The target is a HEPN domain-containing protein from Prolixibacteraceae, possibly a single domain of it.

Target sequence: MASVRNLKKDIDYLVSLVVVDCFQYISYFDKADKEAATKIVEEIMTKRSELRQRTNHPDGKDNPKLTKSHYRKISEDLLSACDEAYATLGKLVEQEA

Starting nanobody sequence: EVQLVESGGGLVQPGGSLTLSCAASGFTLSNYFVAWYRQAPGKKRELVAGIFPDGLALYMDSVKGRFTISRDNAKNSVYLQMNSLRAEDTAVYYCAAYDLLDPNSEIYWGQGTLVTVSS

Predicted complex (target, then binder):
């Protein structure tokens, strides 16, 4: 099933964007809140592990409609986790202005 | 006596290749996220690439497809293979190690290694 492999790549890609931006923030600002940014990274990497595990163990294995819904939910949860991470990082960046 | 030491920098022609090394001593690098940064004269330091303990690699768009980051936990080292080098890649390159399991821990930095790309 090519969609499972592609979903894992999407999870890794979007998570990596969050991580890149967190470490850019740490390196760019002399007084960056390193603890807060590192915690964002820790949380998104935990979410990455959870989403990848759910991708490997779908609910409704023998029912294509339930399997499709399962993968759609994973994608939605991925986007939500990234949105939350960027909201938190945005507040940290605003504090540096 | 915790240290990160970069090596492998030098003078290279455009289109050339170099391999940078980041070796840790005094601590075990295998549980760390390791990143390469670079700083060109008159510019702010910027992230180049990073690698997680499980081997997931990330790259800035400017180097994607040309640079490859890898880790060898048995040698307590991380490597940056730089291919198709351009003049704009000229910078001092630094490695940094982050313990993602302890957000309060100190970030370890190397002293840097100079890469000069000149025709």
């Amino acid at each position: 099933m090519a969609s499972v492999r592609n979903l894992k790549k999407d999870i890794d890609y979007l998570v990596s964007l969050v991580v890149v931006d967190c470490f850019q923030y740490i390196s760019y600002f002399d007084k960056a809140d390193k603890e807060a940014a590192t915690k964002i990274v820790e949380e998104i990497m935990t979410k990455r592990s959870e989403l990848r595990q759910r991708t490997n163990h779908p609910d409704g294995k023998d029912n294509p409609k339930l399997t499709k819904s399962h993968y759609r939910k994973i994608s939605e949860d991925l986007l939500s986790a990234c949105d939350e991470a960027y909201a938190t990082l945005g507040k940290l960046v605003e504090q540096e202005a | 006596e915790v240290q990160l030491v970069e090596s492998g920098g030098g003078l290279v022609q455009p289109g050339g290749s170099l391999t940078l090394s980041c070796a840790a001593s005094g601590f075990t690098l295998s549980n760390y996220f390791v990143a390469w940064y670079r700083q060109a004269p008159g510019k702010k330091r910027e992230l180049v690439a990073g690698i997680f303990p499980d081997g997931l690699a990330l790259y800035m768009d400017s180097v994607k497809g040309r640079f490859t980051i890898s880790r060898d936990n048995a040698k307590n080292s991380v490597y940056l293979q730089m291919n198709s080098l351009r003049a704009e890649d000229t910078a001092v390159y630094y490695c940094a190690a982050y313990d993602l399991l302890d957000p309060n821990s100190e970030i370890y930095w190397g002293q840097g290694t100079l890469v000069t790309v000149s025709s």

Every structure and effect on binding here comes from a prediction model, and none has been measured.

## Trial 1: Positions 54 and 103

The starting nanobody, our first template, receives Asp54→Asn in CDR2 and Pro103→Arg in CDR3. Predicted binding is reduced. In the template, Asp54 forms a salt bridge with the target's Arg48, and Pro103 rests against its Thr38. The model cannot place the variant reliably, so the cause could be the lost negative charge, the long new arginine, or both.

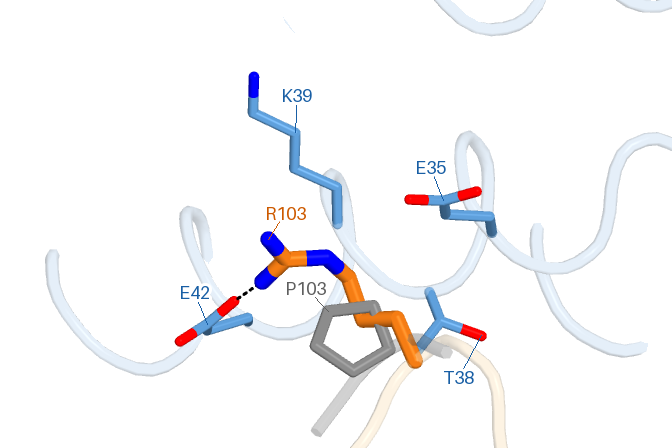
Pro103→Arg, with the old side chain in gray, the new one in orange, and target residues Glu35, Thr38, Lys39 and Glu42 in blue. Only one of the repeated predictions is pictured each time, with dashes for its possible hydrogen bonds; the text counts only contacts that most of the models share.

## Trial 2: Positions 33 and 100

With Phe33→Leu in CDR1 and Leu100→Arg in CDR3, the nanobody scores far below the template. The original side chains make nonpolar contacts with target Phe23 and Val41, respectively, while the variant has no dependable placement. Removing a ring and putting a charge beside a greasy surface are both plausible costs, but this trial cannot separate them.

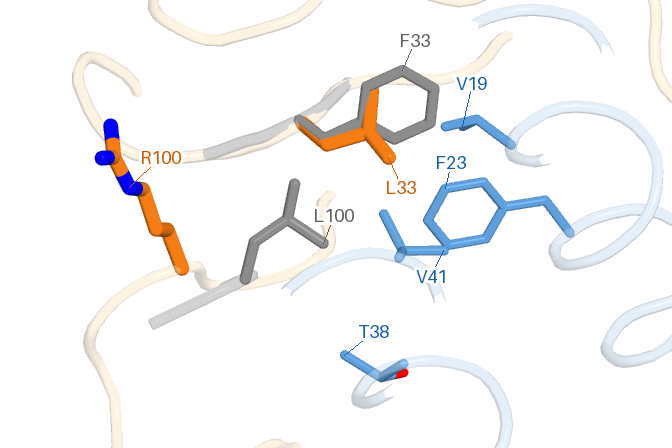
Leu100→Arg and Phe33→Leu, laid onto the template's pose, with target Val19, Phe23, Thr38 and Val41.

## Trial 3: Positions 52 and 99

Phe52→Tyr in CDR2 is paired with Asp99→Lys in CDR3, and predicted affinity falls. Phe52 lies against the target's Val19 and Met45, whereas Asp99 only grazes its Thr38. The variant's position is uncertain. A hydroxyl may suit the nonpolar patch poorly, and the reversed charge may disturb CDR3.

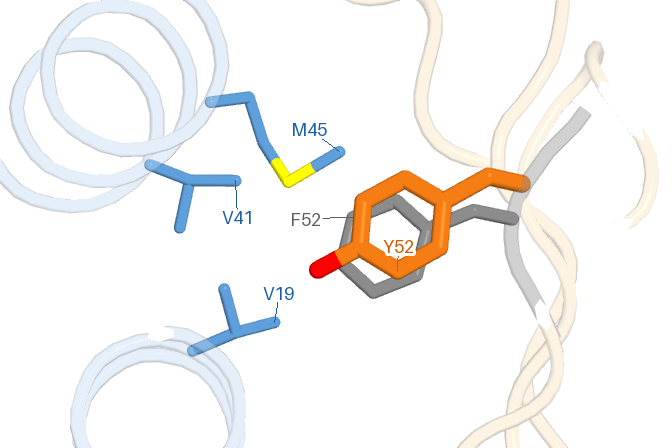
Phe52→Tyr with target Val19, Val41 and Met45.

## Trial 4: Position 56

Leu56→Phe, in CDR2, greatly improves predicted binding. Leucine touches the target's Asp12 and Arg48, and phenylalanine keeps both while reaching Met45. The broader ring probably covers more of this helical surface, and methionine is a good partner for aromatic side chains. In CDR3, Leu100 also gains contact with target Phe23, and Pro103 with target Glu35. This variant becomes the template.

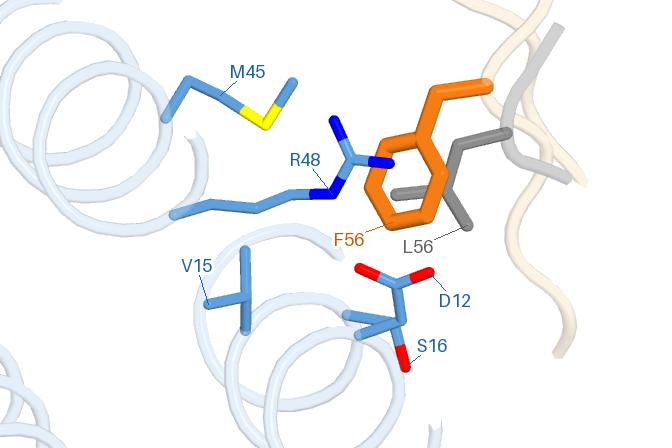
Leu56→Phe with target Asp12, Val15, Ser16, Met45 and Arg48.

## Trial 5: Position 102

Asp102→Gly in CDR3 makes the nanobody much less likely to bind, by the model. Neither residue touches the target consistently, yet neighboring Pro103 loses its contacts with target Glu35 and Thr38. Glycine allows the backbone more freedom, so the aspartate may help by holding the loop in shape.

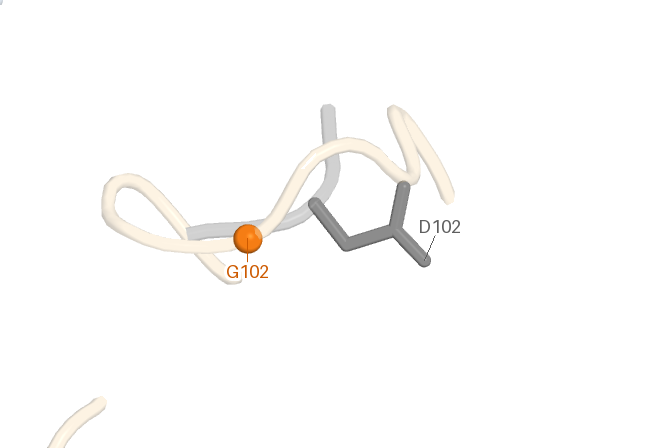
Asp102→Gly, with no target residue near enough to be drawn.

## Trial 6: Positions 103 and 105

Two CDR3 replacements, Pro103→Gly and Ser105→Leu, leave predicted binding about unchanged. Glycine gives up proline's contacts with target Glu35 and Thr38. Where Ser105 makes a backbone hydrogen bond with target Lys34, leucine leans against both Lys34 and Thr38, perhaps making up for the missing proline.

Elsewhere, the nanobody gains a backbone hydrogen bond to target Ser27 and contacts with Gln24 and Val15, while its Leu100 leaves target Phe23. Gains and losses seem to cancel, and the template stays.

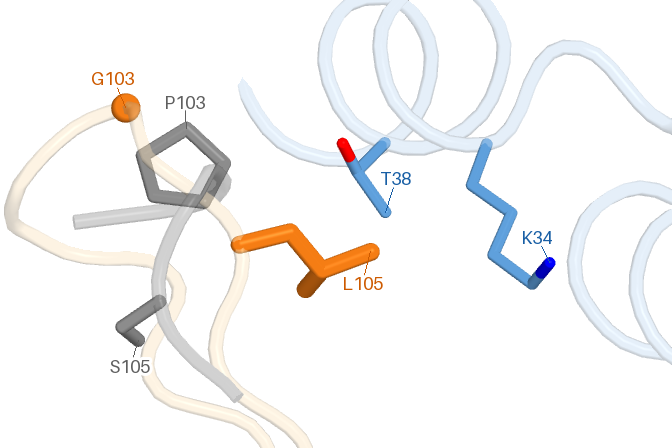
Ser105→Leu and Pro103→Gly with target Lys34 and Thr38, the old binder laid onto the new pose.

## Trial 7: Position 59

After Tyr59→Arg in CDR2, predicted affinity falls. Tyrosine only brushes the target's Val20, and arginine finds no lasting partner on the target. So small a change in contacts does not readily explain the result.

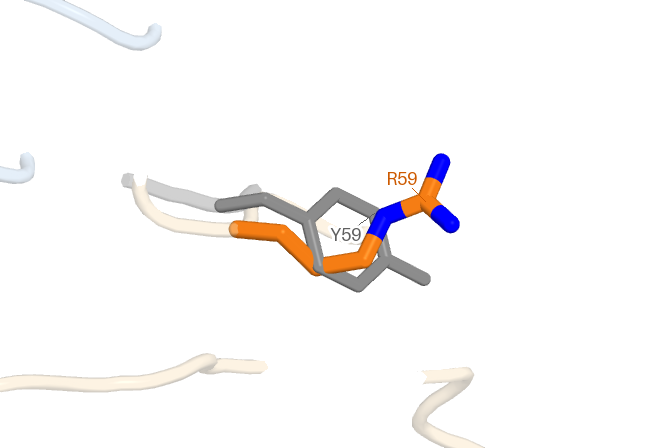
Tyr59→Arg, with no target residue close enough to appear.

## Trial 8: Position 52

Phe52→Tyr, now alone, scores far below the template. Phenylalanine sits against target Val19, Val41 and Met45. Tyrosine keeps Val19 and Met45 but loses Val41, and the nanobody's Pro103 slips off target Glu35. Since the side chains differ only by a hydroxyl, this patch probably has little room or tolerance for a polar group.

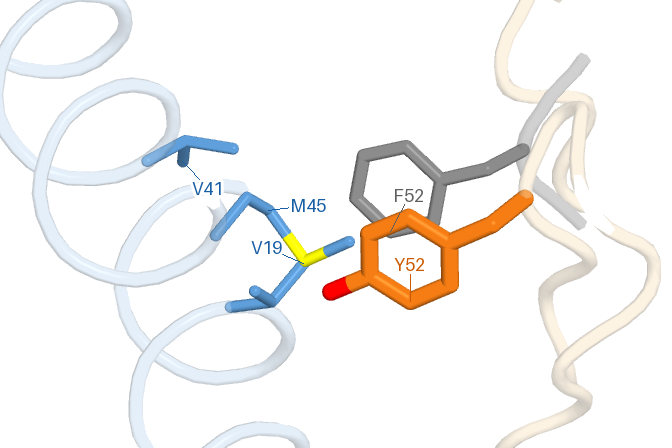
Phe52→Tyr beside target Val19, Val41 and Met45.

## Trial 9: Position 56

Phe56→Val sharply reduces predicted binding. The ring spans the target's Asp12, Met45 and Arg48, and with valine the model finds no convincing arrangement. Valine is shorter even than the original leucine, which supports the idea that this position needs reach.

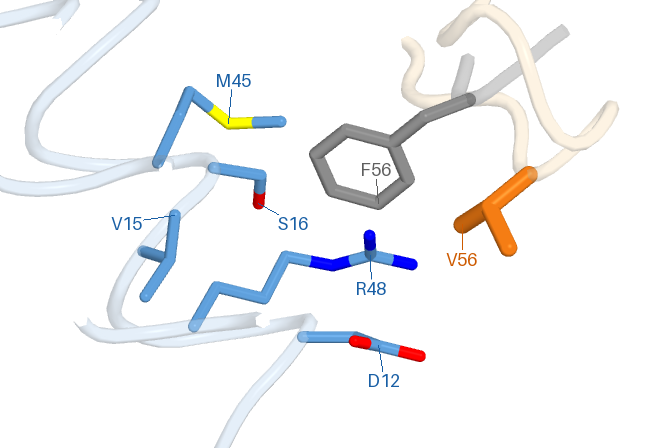
Phe56→Val with target Asp12, Val15, Ser16, Met45 and Arg48.

## Trial 10: Threonine at 98

With Tyr98→Thr in CDR3, the model rates the nanobody less likely to bind. Threonine still touches target Phe23, as tyrosine does, but the nanobody's Leu100 no longer does. Framework Arg45 gains a backbone hydrogen bond with target Ser27, which apparently cannot offset the thinner cover over Phe23.

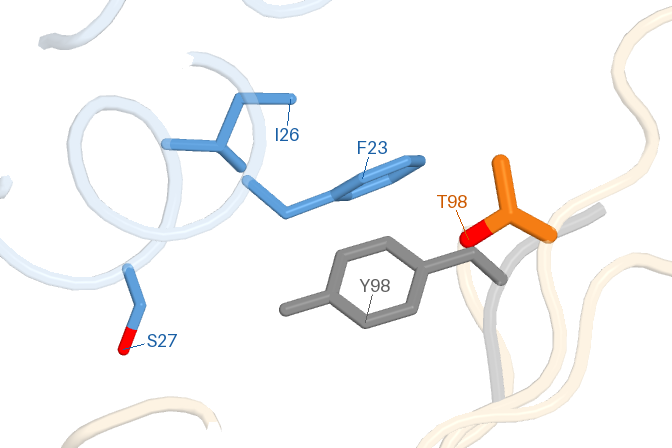
Tyr98→Thr with target Phe23, Ile26 and Ser27.

## Trial 11: Methionine at 98

The replacement is Tyr98→Met, and predicted affinity falls steeply. Tyrosine offers the target's Phe23 a rigid ring, which a flexible chain may imitate poorly. The variant's modelled position is too uncertain to show what methionine touches.

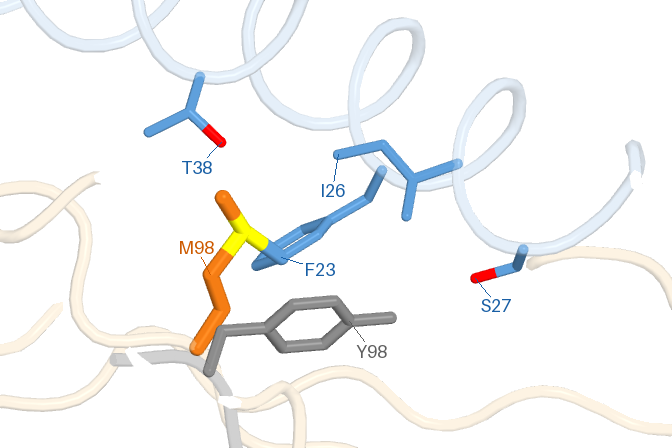
Tyr98→Met with target Phe23, Ile26, Ser27 and Thr38.

## Trial 12: Isoleucine at 98

Tyr98→Ile scores below the template. Both side chains meet target Phe23, so the contacts do not explain the difference. Together with threonine and methionine, isoleucine suggests that a flat ring matters more here than greasiness.

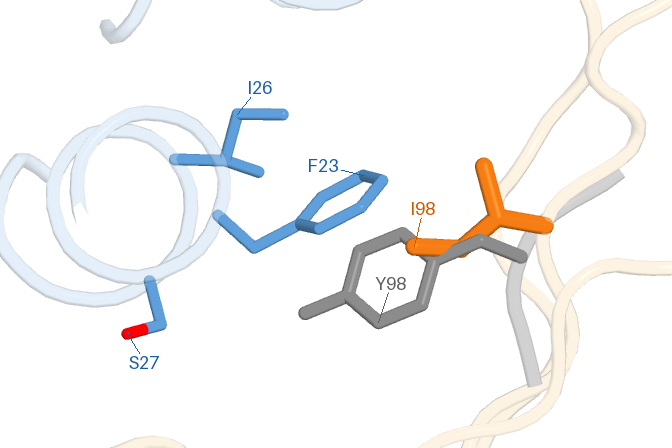
Tyr98→Ile with target Phe23, Ile26 and Ser27.

## Trial 13: Positions 56 and 104

Combining Phe56→Asn in CDR2 with Asn104→His in CDR3 greatly reduces predicted binding. Phe56 lies across target Asp12, Met45 and Arg48, while Asn104 merely skims target Lys34 and Glu35. The variant cannot be placed with confidence. A cost from losing the ring would fit trial 9, although the histidine may contribute too.

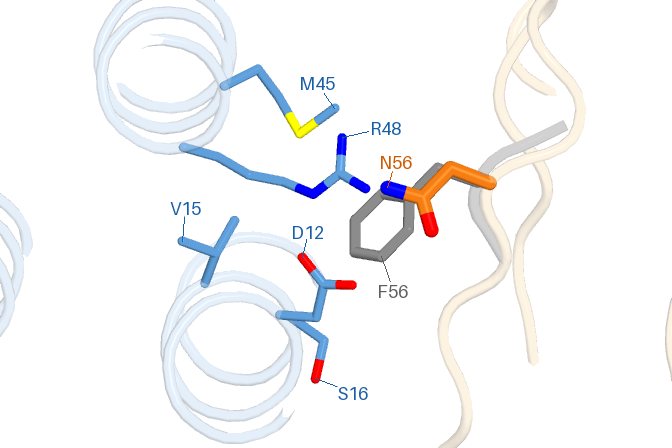
Phe56→Asn, laid onto the template's pose, with target Asp12, Val15, Ser16, Met45 and Arg48.

## Trial 14: Position 103

Pro103→His leaves the nanobody far less likely to bind, by the model. Proline nestles against the target's Glu35 and Thr38, and no reliable complex emerges with histidine. The larger side chain may fit poorly, or the loop may need proline's restraint on its backbone.

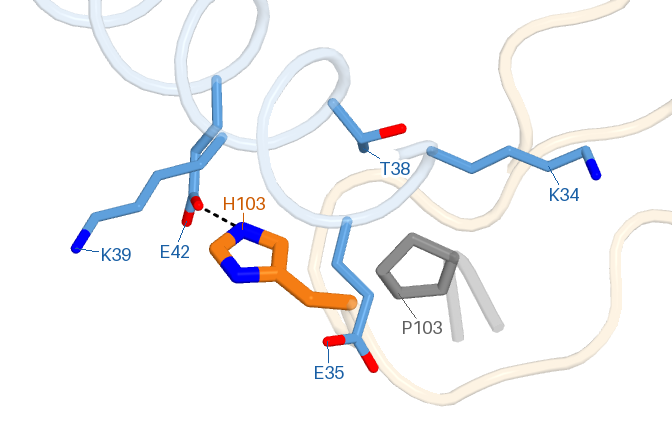
Pro103→His with target Lys34, Glu35, Thr38, Lys39 and Glu42.

## Trial 15: Positions 58 and 98

Leu58→Val in CDR2 is paired with Tyr98→His in CDR3, and predicted affinity rises. Both keep their target partners: Ser16, Val19 and Val20 for position 58, and Phe23 for position 98. The nanobody's Phe56 now also reaches target Val15.

The shorter valine might let CDR2 settle closer, and histidine retains the flat ring that the other replacements at 98 lack. Neither is tested alone, so neither can take the credit. Both carry forward into the new template.

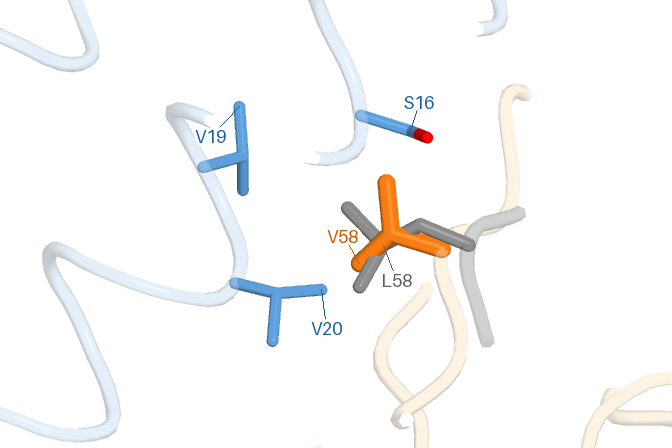
Leu58→Val with target Ser16, Val19 and Val20.

## Trial 16: Positions 33 and 58

Phe33→Glu in CDR1, together with the reversal Val58→Leu, scores far below the template. Glutamate still meets target Phe23, but offers it a charge in place of a ring. Leucine keeps target Val19 and loses Ser16 and Val20, while the nanobody's Ile107 gains target Lys34. A carboxylate against a nonpolar ring is a likely cost, though the reversal may share the blame.

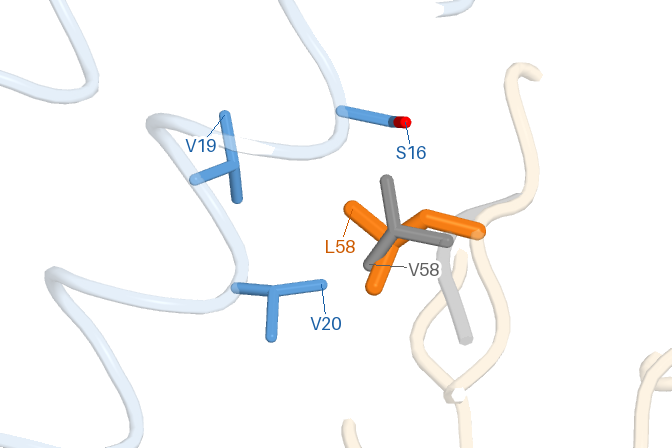
Val58→Leu with target Ser16, Val19 and Val20.

## Trial 17: Position 103

With Pro103→Gly alone, predicted affinity falls sharply. Proline's contacts with target Glu35 and Thr38 give way to backbone hydrogen bonds with Thr38 and Glu42, and the nanobody shifts. Its Leu47, Phe52 and Phe56 lose target Phe23, Val41 and Val15, respectively. Phe52 and Leu100 pick up target Ser16 and Met45, but Asp54 lands near the target's Asp12, another negative charge.

Proline probably helps hold the binding geometry. The milder outcome in trial 6 may reflect compensation by Leu105, although that template also differs.

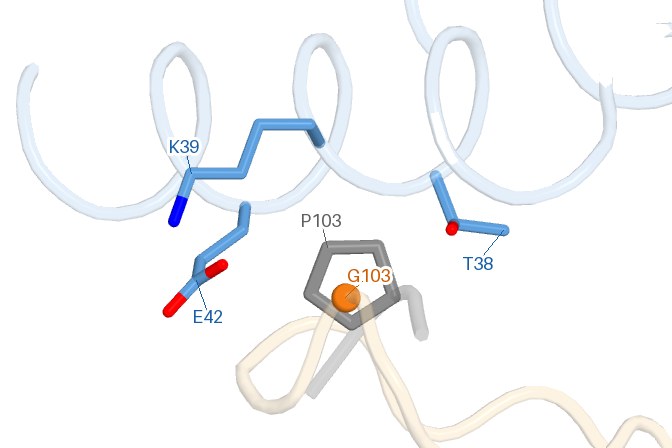
Pro103→Gly with target Thr38, Lys39 and Glu42, the old binder laid onto the new pose.

## Trial 18: Position 100

Leu100→Gln in CDR3 scores about level with the template, which is kept. Leucine contacts the target's Phe23 and Thr38, whereas glutamine only just reaches its Glu42. Leucine's contacts therefore seem to contribute little in this setting.

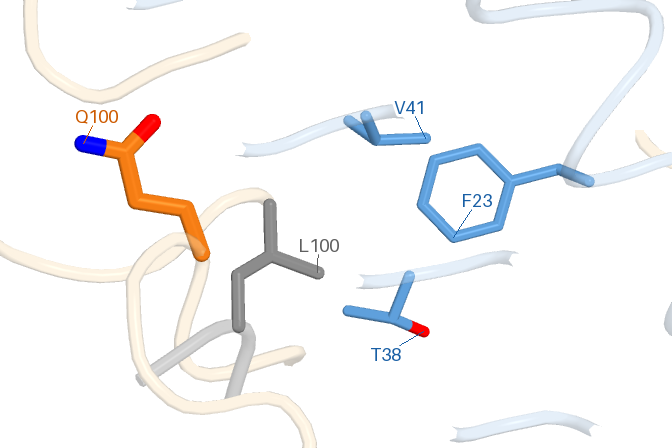
Leu100→Gln with target Phe23, Thr38 and Val41.

## The resulting design

The best design comes from trial 15 and carries Leu56→Phe, Leu58→Val and Tyr98→His. Its predicted binding is greatly improved over the start, and the model is confident in its interface.

Final sequence: EVQLVESGGGLVQPGGSLTLSCAASGFTLSNYFVAWYRQAPGKKRELVAGIFPDGFAVYMDSVKGRFTISRDNAKNSVYLQMNSLRAEDTAVYYCAAHDLLDPNSEIYWGQGTLVTVSS

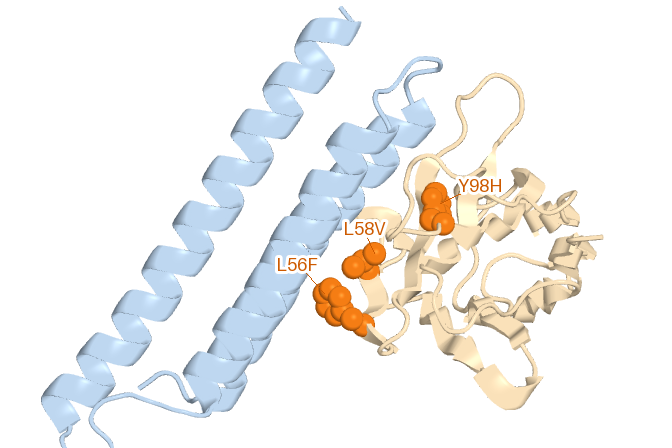
The final complex, with the target in pale blue, the nanobody in pale orange and the side chains that differ from the start as orange spheres.

## What this target wants

The predictions favor aromatic rings against the nonpolar parts of the target's helices. The clearest cases are in CDR2, with Phe52 on target Val19, Val41 and Met45, and Phe56 spanning target Asp12, Val15, Ser16, Met45 and Arg48. Target Phe23 appears to prefer a ring at nanobody position 98, where histidine does best when paired with a compact valine at 58. In CDR3, the predictions also favor Asp102 and Pro103, probably for loop shape, while position 100 accepts leucine or glutamine.

Phe33, against target Phe23, and Asp54, bridging to target Arg48, look worth keeping, though neither is replaced alone. Framework residues Tyr37, Lys44, Arg45 and Leu47 complete the modelled interface and remain untested.

The predictions argue against tyrosine at 52, smaller side chains at 56, arginine at 59, nonaromatic residues at 98, glycine at 102, and histidine or glycine as a lone replacement at 103.